Antibody Fv design against an SbsA Ig-like domain

This site is mostly loop and rich in serine, threonine and acidic residues, with an arginine and a scattering of hydrophobic side chains among them. A binder has to cover the nonpolar patches while offering partners to polar groups that would otherwise be content in water. The target is an SbsA Ig-like domain-containing protein from Chloroflexota.

Target sequence: MARNQVTPTSGLSTSENSETATFTVALATVPEFAVDVAITSLDVTEGLVRIPSGTSASSLTLSFAADISALTPQTVVVAGQSYDVGTEPAGTVYTVQVGSVSSSDTGYAAIDPDNIVATNLDFP

Starting Fv: VH: QVQLKESGPGLVAPSQSLSITCTVSGFDITLQVFNWVRQPPEKGLEWLGMIYLIEKPKYNSALKSRLSITKDNSKSQVFLKMNSLQTDDTARYYCAMDEFLGGFDYWGQGTLVTVSA VL: NIMMTQSPSSLAVSAGEKVTMSCKSSQSLLLKDGDQERLAWYQQKPGQSPKLLIYWVTKRESGVPDRFTGSGSGTDFTLTINSVQTEDLAVYYCHQQYRGNTFGGGTKLEIK

Folding the sequences together gives this model.
């Protein structure tokens, strides 16, 4: 069954002092065609996304080849942002979306996005 | 090609509100970060605020109480509203796009707003 | 708020000379795990809109001549023009996006 395996999807904690959290994405099956999975921050003022050795951005693309390597988890780093010093003691909740999926594999192209819930904690 | 164009009122009386529209052509603005920047005559650049998605704009803290930024993706437009204008709000107002969060890679020509009785 | 201080406020050089200008931030712009610092440089020629020259401290925007180079880290950043041309007459601004957005006050470059 075509699906993204995203771990975890909640409980991620980042901070305005640039503390990060991570999640992984893998495909549940070997696809018939290469699969591109978009990773998008829905609030760039609270968090950005990157690969571990990359540069933080509003979005990135994870590419999965049409072979067994698609089952290997790829790591996404979520980096907390400090646009405003917040007054929310419990932090600000925001979403990182996994998907849309771009592929000639019609099973993967049809899957719905996953939502990753993170909290960006206030720091002085 | 990507183009940003600001349109605004030109002349505004003190204590009134300013509304400026940035119209974007050649690009889908849904997942793009837009900024408003102003420049008083013969002075430097001042960041006013930004919007990414329609729900949570961010503002320069010194001006926050007077600013409102909104975005209409279907019309390819970004809007700036500023209340309670005074003469020191006279400036050229720019919209600018930050395509990859490294810097403002596209700028409009700016629209001059003069605040005078 | 992060303050960005540029120096000198103005300078004049002859064409072909090397120019350096400084941008200092009131707080470190360093990010975790070697992520790119969000420090940019803009050129504003008379009567024109600002133009992005350098982003992420050292990366030249497309179409920017290689005589323009950016360097620095943390709180101290430098824009260098290796062989100034007459068309480089402009004000140069630095800009941080680590905490909000702040522009420096500008460095005015004149060609003798």
């Amino acid at each position: 069954m075509a699906r993204n395996q995203v771990t975890p999807t909640s409980g991620l904690s980042t901070s305005e002092n640039s503390e990060t959290a991570t999640f992984t994405v893998a495909l549940a099956t070997v696809p018939e065609f290469a699969v591109d999975v978009a990773i998008t921050s829905l609030d760039v003022t609270e968090g950005l996304v990157r690969i571990p050795s990359g540069t933080s951005a509003s979005s990135l693309t994870l590419s999965f080849a049409a072979d067994i390597s698609a089952l290997t988890p790829q790591t996404v780093v979520v980096a907390g942002q400090s646009y405003d010093v917040g007054t929310e003691p419990a932090g600000t909740v925001y979403t990182v979306q996994v998907g849309s999926v771009s592929s000639s594999d019609t099973g993967y192209a049809a899957i719905d996005p996953d939502n990753i819930v993170a909290t960006n904690l206030d720091f002085p | 090609q990507v183009q940003l164009k600001e349109s605004g009122p030109g002349l505004v009386a003190p204590s009134q509100s300013l509304s400026i529209t940035c119209t974007v052509s050649g690009f889908d603005i849904t997942l793009q970060v837009f900024n408003w920047v102003r420049q008083p005559p013969e002075k430097g650049l001042e960041w006013l605020g930004m919007i990414y998605l329609i729900e949570k704009p961010k503002y320069n803290s010194a001006l926050k109480s007077r600013l409102s930024i909104t975005k209409d993706n279907s019309k390819s437009q970004v809007f700036l509203k500023m209340n309670s204008l005074q003469t020191d709000d006279t400036a050229r107002y720019y919209c600018a796009m930050d395509e990859f969060l490294g810097g403002f890679d596209y700028w409009g020509q700016g629209t001059l707003v003069t605040v005078s009785a | 708020n992060i303050m960005m201080t540029q120096s000198p406020s103005s300078l004049a050089v002859s064409a072909g000379e090397k120019v350096t200008m400084s941008c200092k931030s009131s707080q470190s712009l360093l990010l975790k795990d070697g992520d790119q610092e969000r420090l940019a440089w803009y050129q504003q020629k008379p009567g024109q809109s600002p133009k992005l020259l350098i982003y992420w401290v050292t990366k030249r925007e497309s179409g920017v001549p290689d005589r323009f180079t950016g360097s620095g880290s943390g709180t101290d950043f430098t824009l260098t023009i290796n062989s100034v041309q007459t068309e480089d007459l402009a004000v140069y601004y630095c800009h941080q996006q680590y905490r909000g957005n702040t522009f420096g006050g500008g460095t005015k470059l004149e060609i003798k």

All structures and effects on binding are computed predictions, not measurements. Numbering runs sequentially along each chain, without an antibody numbering scheme. Binder residues are labelled heavy or light, and their contact partners belong to the target. Each variant is built on, and compared with, the best design so far, called the template.

1. Heavy M50R/light L31W replaces a CDR-H2 methionine lying against Thr45 and Tyr83 and a CDR-L1 leucine that grazes Ser18. Predicted binding is much weaker. The complex cannot be modelled reliably, so whether buried charge or added bulk is responsible remains unknown.

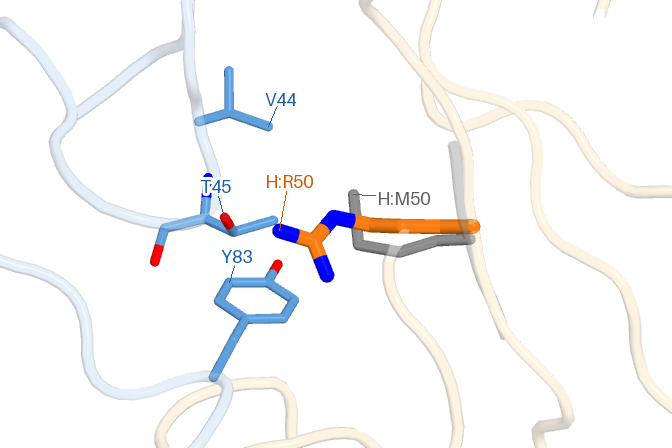
Heavy M50R, overlaid on the template's pose near Val44, Thr45 and Tyr83, with the old side chain gray, the new one orange and the target blue. These views use one predicted model apiece and draw its polar contacts as dashes; the text counts only contacts that most of the models share.

2. Heavy Y52R/L101I changes a CDR-H2 tyrosine that hydrogen-bonds to the Ser41 backbone and covers Leu42, Asp43 and Val44, and a CDR-H3 leucine touching Val44, Leu48 and Ser58. The modelled interface deteriorates sharply. Again no dependable binding geometry emerges, though both replacements plausibly disturb packing around Val44.

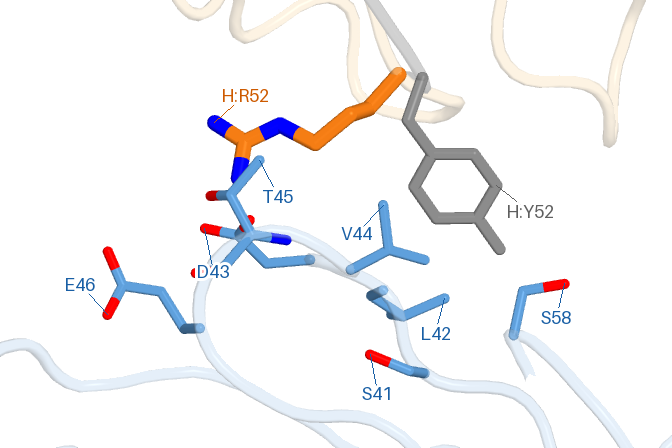
Heavy Y52R, overlaid on the template's pose beside target residues Ser41 to Glu46.

3. Light L31R replaces the leucine that only brushes Ser18. This is predicted to improve binding, and the variant becomes the template. Arginine rests against Ser18 and hydrogen-bonds to the Gly80 backbone, suggesting that a long donor suits this polar spot. Across the interface, heavy Tyr52 shifts from Ser41 and Leu42 toward Thr45.

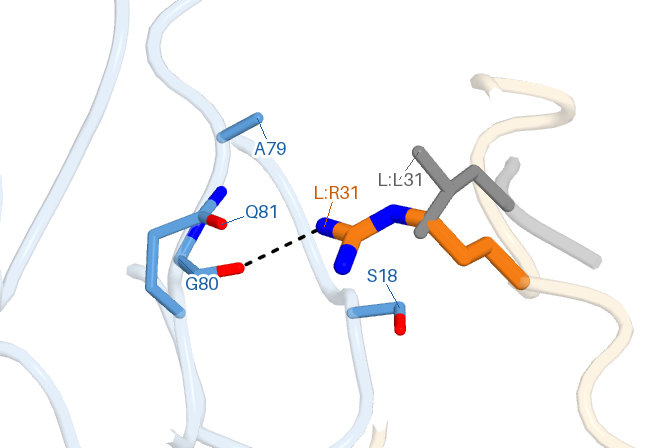
Light L31R with target Ser18, Ala79, Gly80 and Gln81.

4. Heavy Y52I/light D33N removes the ring lying on Asp43, Val44 and Thr45, along with a CDR-L1 aspartate that touches Thr20 and forms a salt bridge with Arg50. Predicted binding is weaker. Isoleucine reaches only Asp43, and the neutral asparagine touches Ser18 instead of Arg50. Either loss could account for the result.

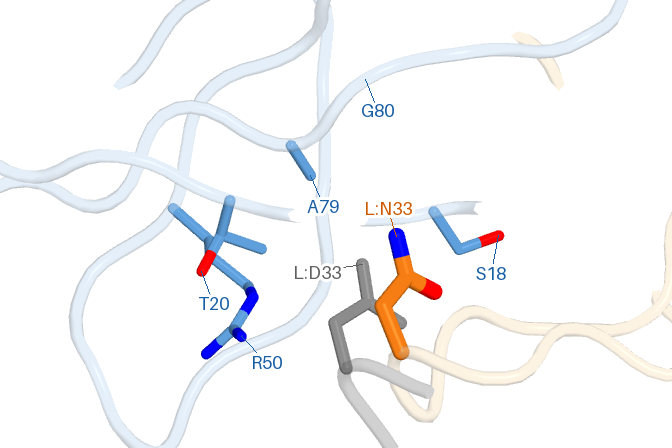
Light D33N with target Ser18, Thr20 and Arg50.

5. Heavy K58R/F100N alters a CDR-H2 lysine that lies on Thr45 and pairs with Glu46 and Asp84, and a CDR-H3 phenylalanine with no persistent target contact. The modelled interface improves, and both replacements enter the template. Arginine pairs with Asp43 and Asp84, hydrogen-bonds to Thr45 and touches Tyr83, while asparagine stays off the target. Heavy Tyr52 regains its Ser41 bond. This variant alone cannot apportion the gain.

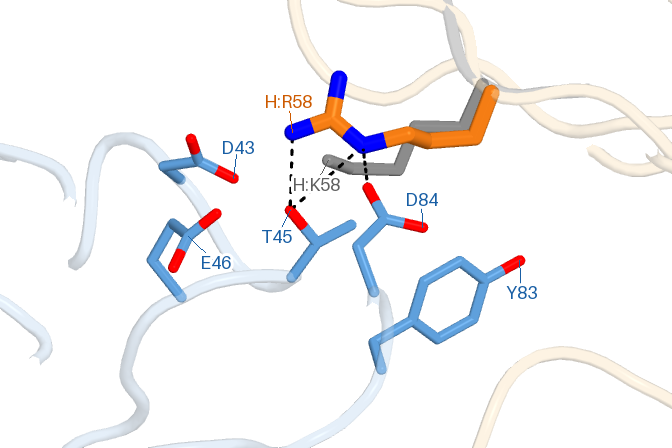
Heavy K58R, with the old binder overlaid on the new pose, near Asp43, Thr45, Glu46, Tyr83 and Asp84.

6. Heavy Y52N/L101F exchanges the tyrosine spanning Ser41 to Val44 and the leucine now contacting Leu48, Ala57 and Ser58. The pair is predicted to impair binding. Asparagine hydrogen-bonds to Asp43 but covers less of the loop, and phenylalanine keeps Leu48 while trading Ala57 and Ser58 for Val44 and Tyr83. The new contacts apparently do not repay the lost fit.

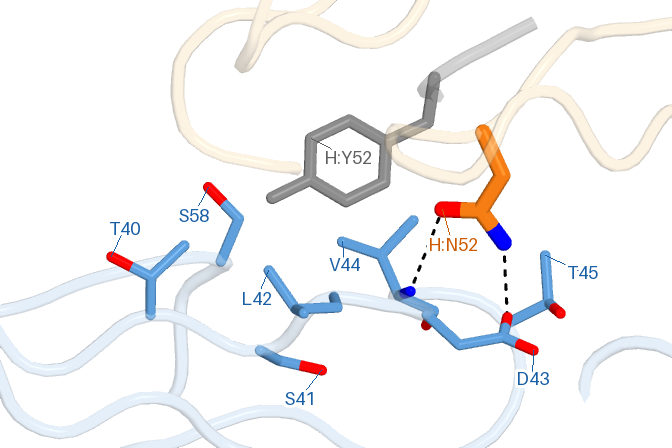
Heavy Y52N beside target residues Thr40 to Thr45.

7. Light D33Y/D35G replaces both aspartates paired with Arg50; light Asp35 also hydrogen-bonds to the side chain and backbone of Ser56. Predicted binding is far weaker. Tyrosine lies along Asn17, Ser18 and Glu19, and glycine makes no lasting contact. Depriving Arg50 of these countercharges is the likely cost.

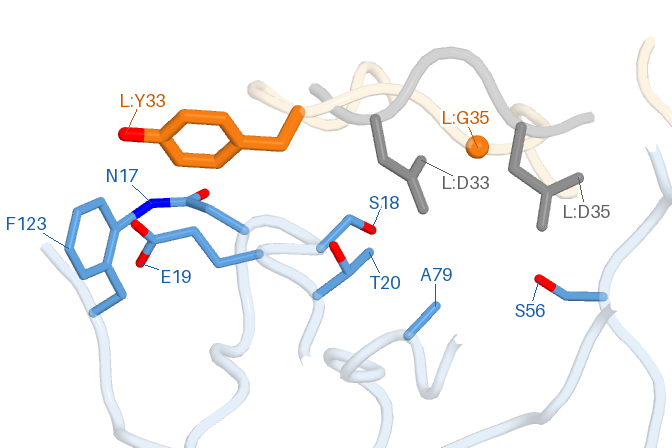
Light D33Y/D35G with target Asn17, Ser18, Glu19, Thr20 and Ser56.

8. Heavy Y52H/light W56L shrinks the ring over Ser41 to Val44 and replaces a CDR-L2 tryptophan resting on Thr55. The modelled interface deteriorates badly. Histidine touches Asp43 and bonds to the Val44 backbone but misses Ser41 and Leu42, while leucine loses Thr55. Both positions may need the reach of a larger aromatic.

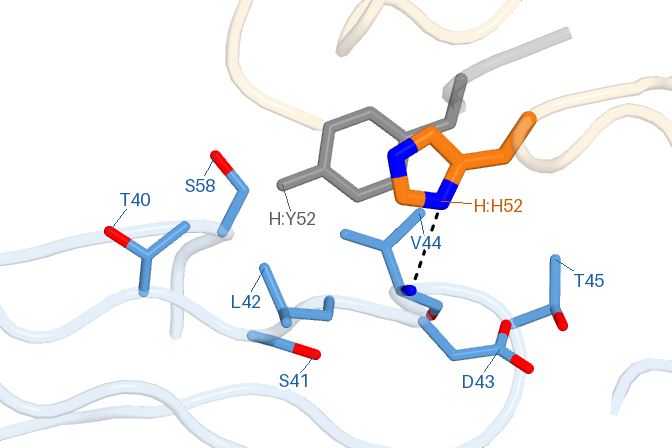
Heavy Y52H with target Ser41, Leu42, Asp43 and Val44.

9. Light D33G/G100D changes an Arg50 salt-bridge partner and a CDR-L3 glycine whose backbone bonds to that of Tyr83. This is predicted to impair binding severely. The new glycine holds Arg50 only through a backbone hydrogen bond. The new aspartate keeps the Tyr83 bond but sits close to Asp84, so repulsion probably compounds the lost attraction.

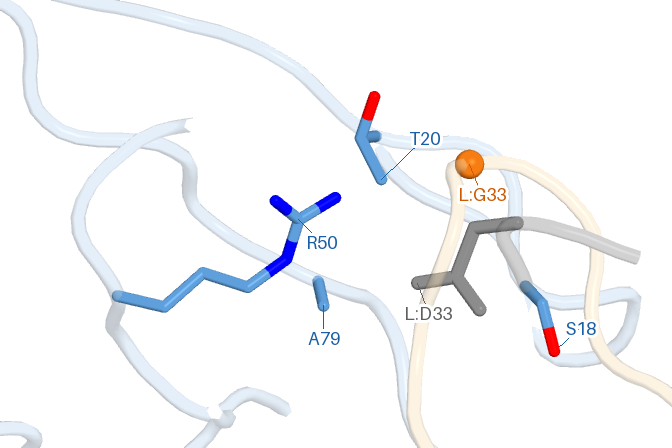
Light D33G with target Ser18, Thr20, Arg50 and Ala79.

10. Light R31K/D33W replaces the arginine at Ser18 and Gly80 and the aspartate at Thr20 and Arg50. Predicted binding weakens. Lysine keeps Ser18 but bonds to Gln81 instead of Gly80, and tryptophan lies along Asn17 to Glu19. Light Asp35 also loses its salt bridge to Arg50, again suggesting that aromatic packing is a poor substitute for that charge pairing.

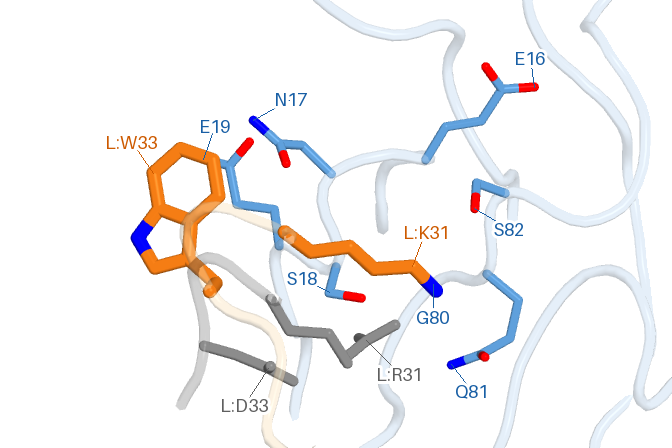
Light R31K/D33W with target Asn17, Ser18, Glu19, Gly80 and Gln81.

11. Heavy R58K/light N101S reverts the arginine contacting Asp43, Thr45, Tyr83 and Asp84, and shortens a CDR-L3 asparagine hydrogen-bonded to Tyr83. Predicted binding is stronger, and both changes are carried forward. Lysine retains Thr45 and Asp84, while serine only skims Tyr83. Light Tyr98 gains a backbone-to-backbone bond with Tyr83, perhaps because the smaller side chain lets the loop settle.

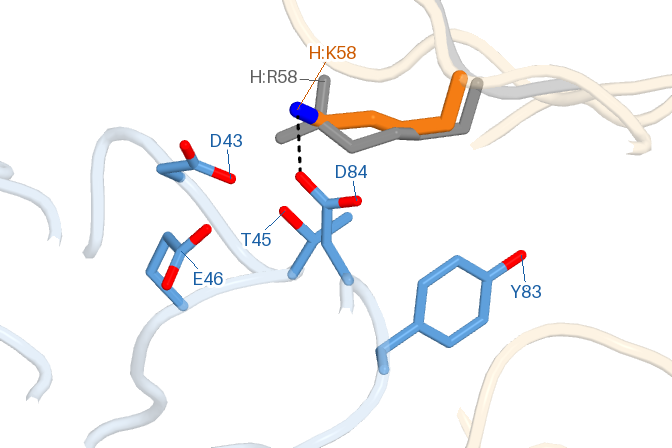
Heavy R58K with target Asp43, Thr45, Glu46, Tyr83 and Asp84.

12. Heavy V33F/L101I enlarges a CDR-H1 valine that just reaches Val44 and reshapes the leucine on Leu48, Ala57 and Ser58. The modelled interface deteriorates greatly. Phenylalanine meets Val44 and Tyr83, but isoleucine keeps only Leu48. Heavy Tyr52 lets go of Ser41 and Leu42, and light Asp33 loses its Arg50 salt bridge, which suggests a wider disturbance of the fit.

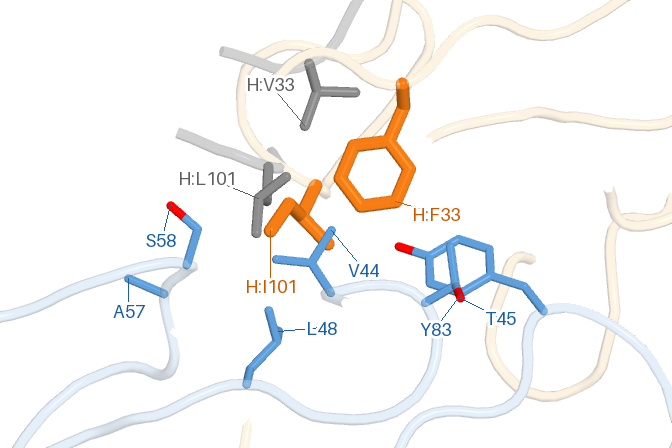
Heavy L101I/V33F with target Val44, Leu48, Ala57, Ser58 and Tyr83.

13. Heavy V33F/K58R changes the valine near Val44 and the lysine on Thr45 and Asp84. Predicted binding is much weaker. Phenylalanine presses on Val44, and arginine adds an Asp43 salt bridge and a Thr45 hydrogen bond. These contacts look favorable and do not explain the decline.

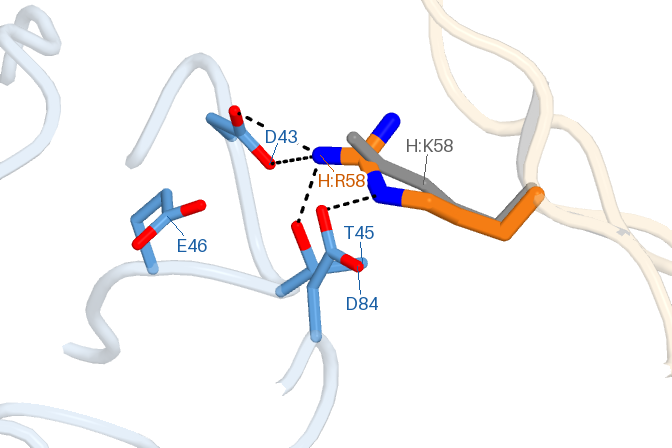
Heavy K58R with target Asp43, Thr45, Glu46 and Asp84.

14. Heavy K58R alone replaces that same lysine on Thr45 and Asp84. Predicted binding is essentially unchanged, and the template keeps lysine. Arginine makes the same contacts as in variant 13, which points to V33F as the liability there. The equivalence also suggests that light N101S drives the gain in variant 11 and, less directly, that heavy F100N contributes in variant 5.

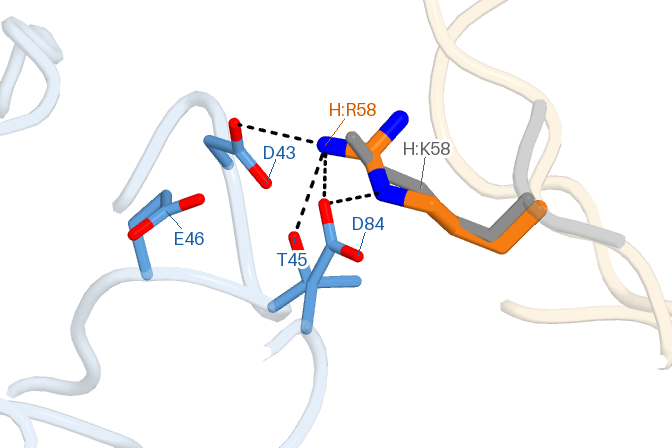
Heavy K58R as a single replacement, near Asp43, Thr45, Glu46 and Asp84.

15. Heavy V33F/light E37N combines replacement of the valine near Val44 with that of a CDR-L1 glutamate lacking any stable target contact. The pair is predicted to impair binding greatly. Asparagine also stays clear of the target. Phenylalanine contacts Val44 and Tyr83, while the bonds from heavy Tyr52 to Ser41 and light Tyr98 to the Tyr83 backbone disappear. The ring may be too bulky here.

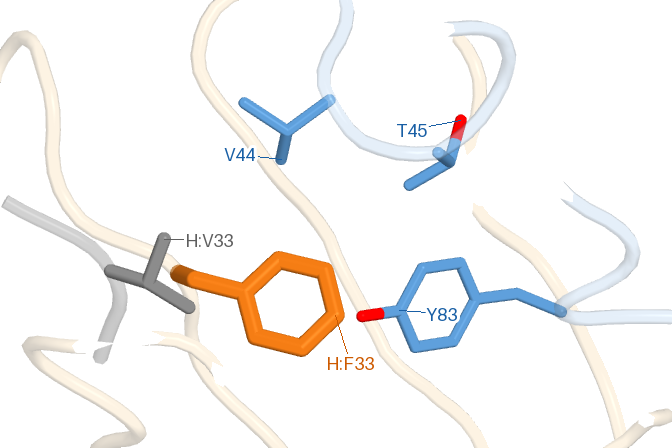
Heavy V33F with target Val44, Thr45 and Tyr83.

16. Heavy Y52N/K58R replaces the tyrosine bonded to Ser41 and lying on Leu42, Val44 and Ser58, plus the lysine on Thr45 and Asp84. The modelled interface deteriorates. Asparagine bonds to Asp43 and the Val44 backbone, arginine pairs with Glu46 and Asp84, and heavy Leu101 loses Ala57 and Ser58. Since K58R alone is neutral, losing the tyrosine is the probable cause.

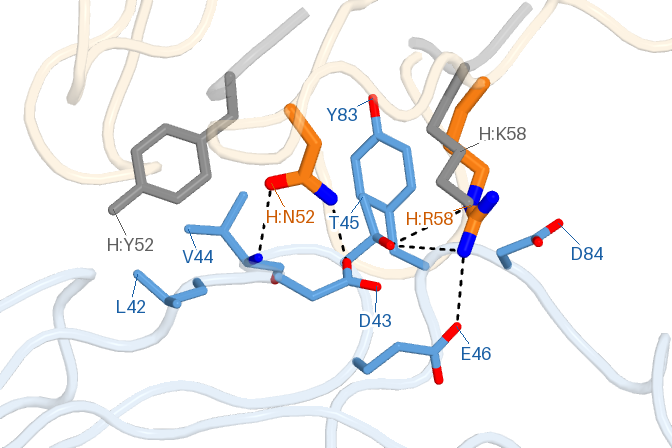
Heavy Y52N/K58R with target residues Leu42 to Glu46, Tyr83 and Asp84.

The best design overall is variant 11, which differs from the start by heavy F100N and light L31R/N101S. Its interface is modelled with confidence, and its predicted binding is far stronger than that of the starting Fv.

Final Fv: VH: QVQLKESGPGLVAPSQSLSITCTVSGFDITLQVFNWVRQPPEKGLEWLGMIYLIEKPKYNSALKSRLSITKDNSKSQVFLKMNSLQTDDTARYYCAMDENLGGFDYWGQGTLVTVSA VL: NIMMTQSPSSLAVSAGEKVTMSCKSSQSLLRKDGDQERLAWYQQKPGQSPKLLIYWVTKRESGVPDRFTGSGSGTDFTLTINSVQTEDLAVYYCHQQYRGSTFGGGTKLEIK

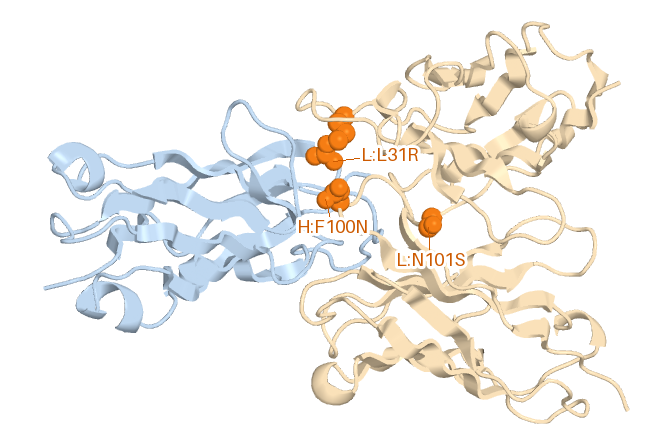
The final complex, with the target pale blue, the binder pale orange and side chains that differ from the start as orange spheres.

On the heavy chain, the predictions favor Tyr52 across the Ser41 to Val44 loop, Leu101 against Leu48, Ala57 and Ser58, and either lysine or arginine at 58 facing Asp84. Met50 on Thr45 and Tyr83 appears worth keeping, and polar Asn100 is accepted without touching the target.

On the light chain, they favor Arg31 as a long donor to the Gly80 backbone and Gln81, acidic residues at 33 and 35 for Arg50, and Trp56 over Thr55. Small residues at 100 and 101 appear to suit the backbone pairing of CDR-L3 with Tyr83. Many of these preferences are inferred from paired replacements and are correspondingly tentative.

The predictions argue against phenylalanine at heavy 33, giving up the tyrosine at heavy 52, stripping the carboxylates from around Arg50, and placing an acid beside Asp84.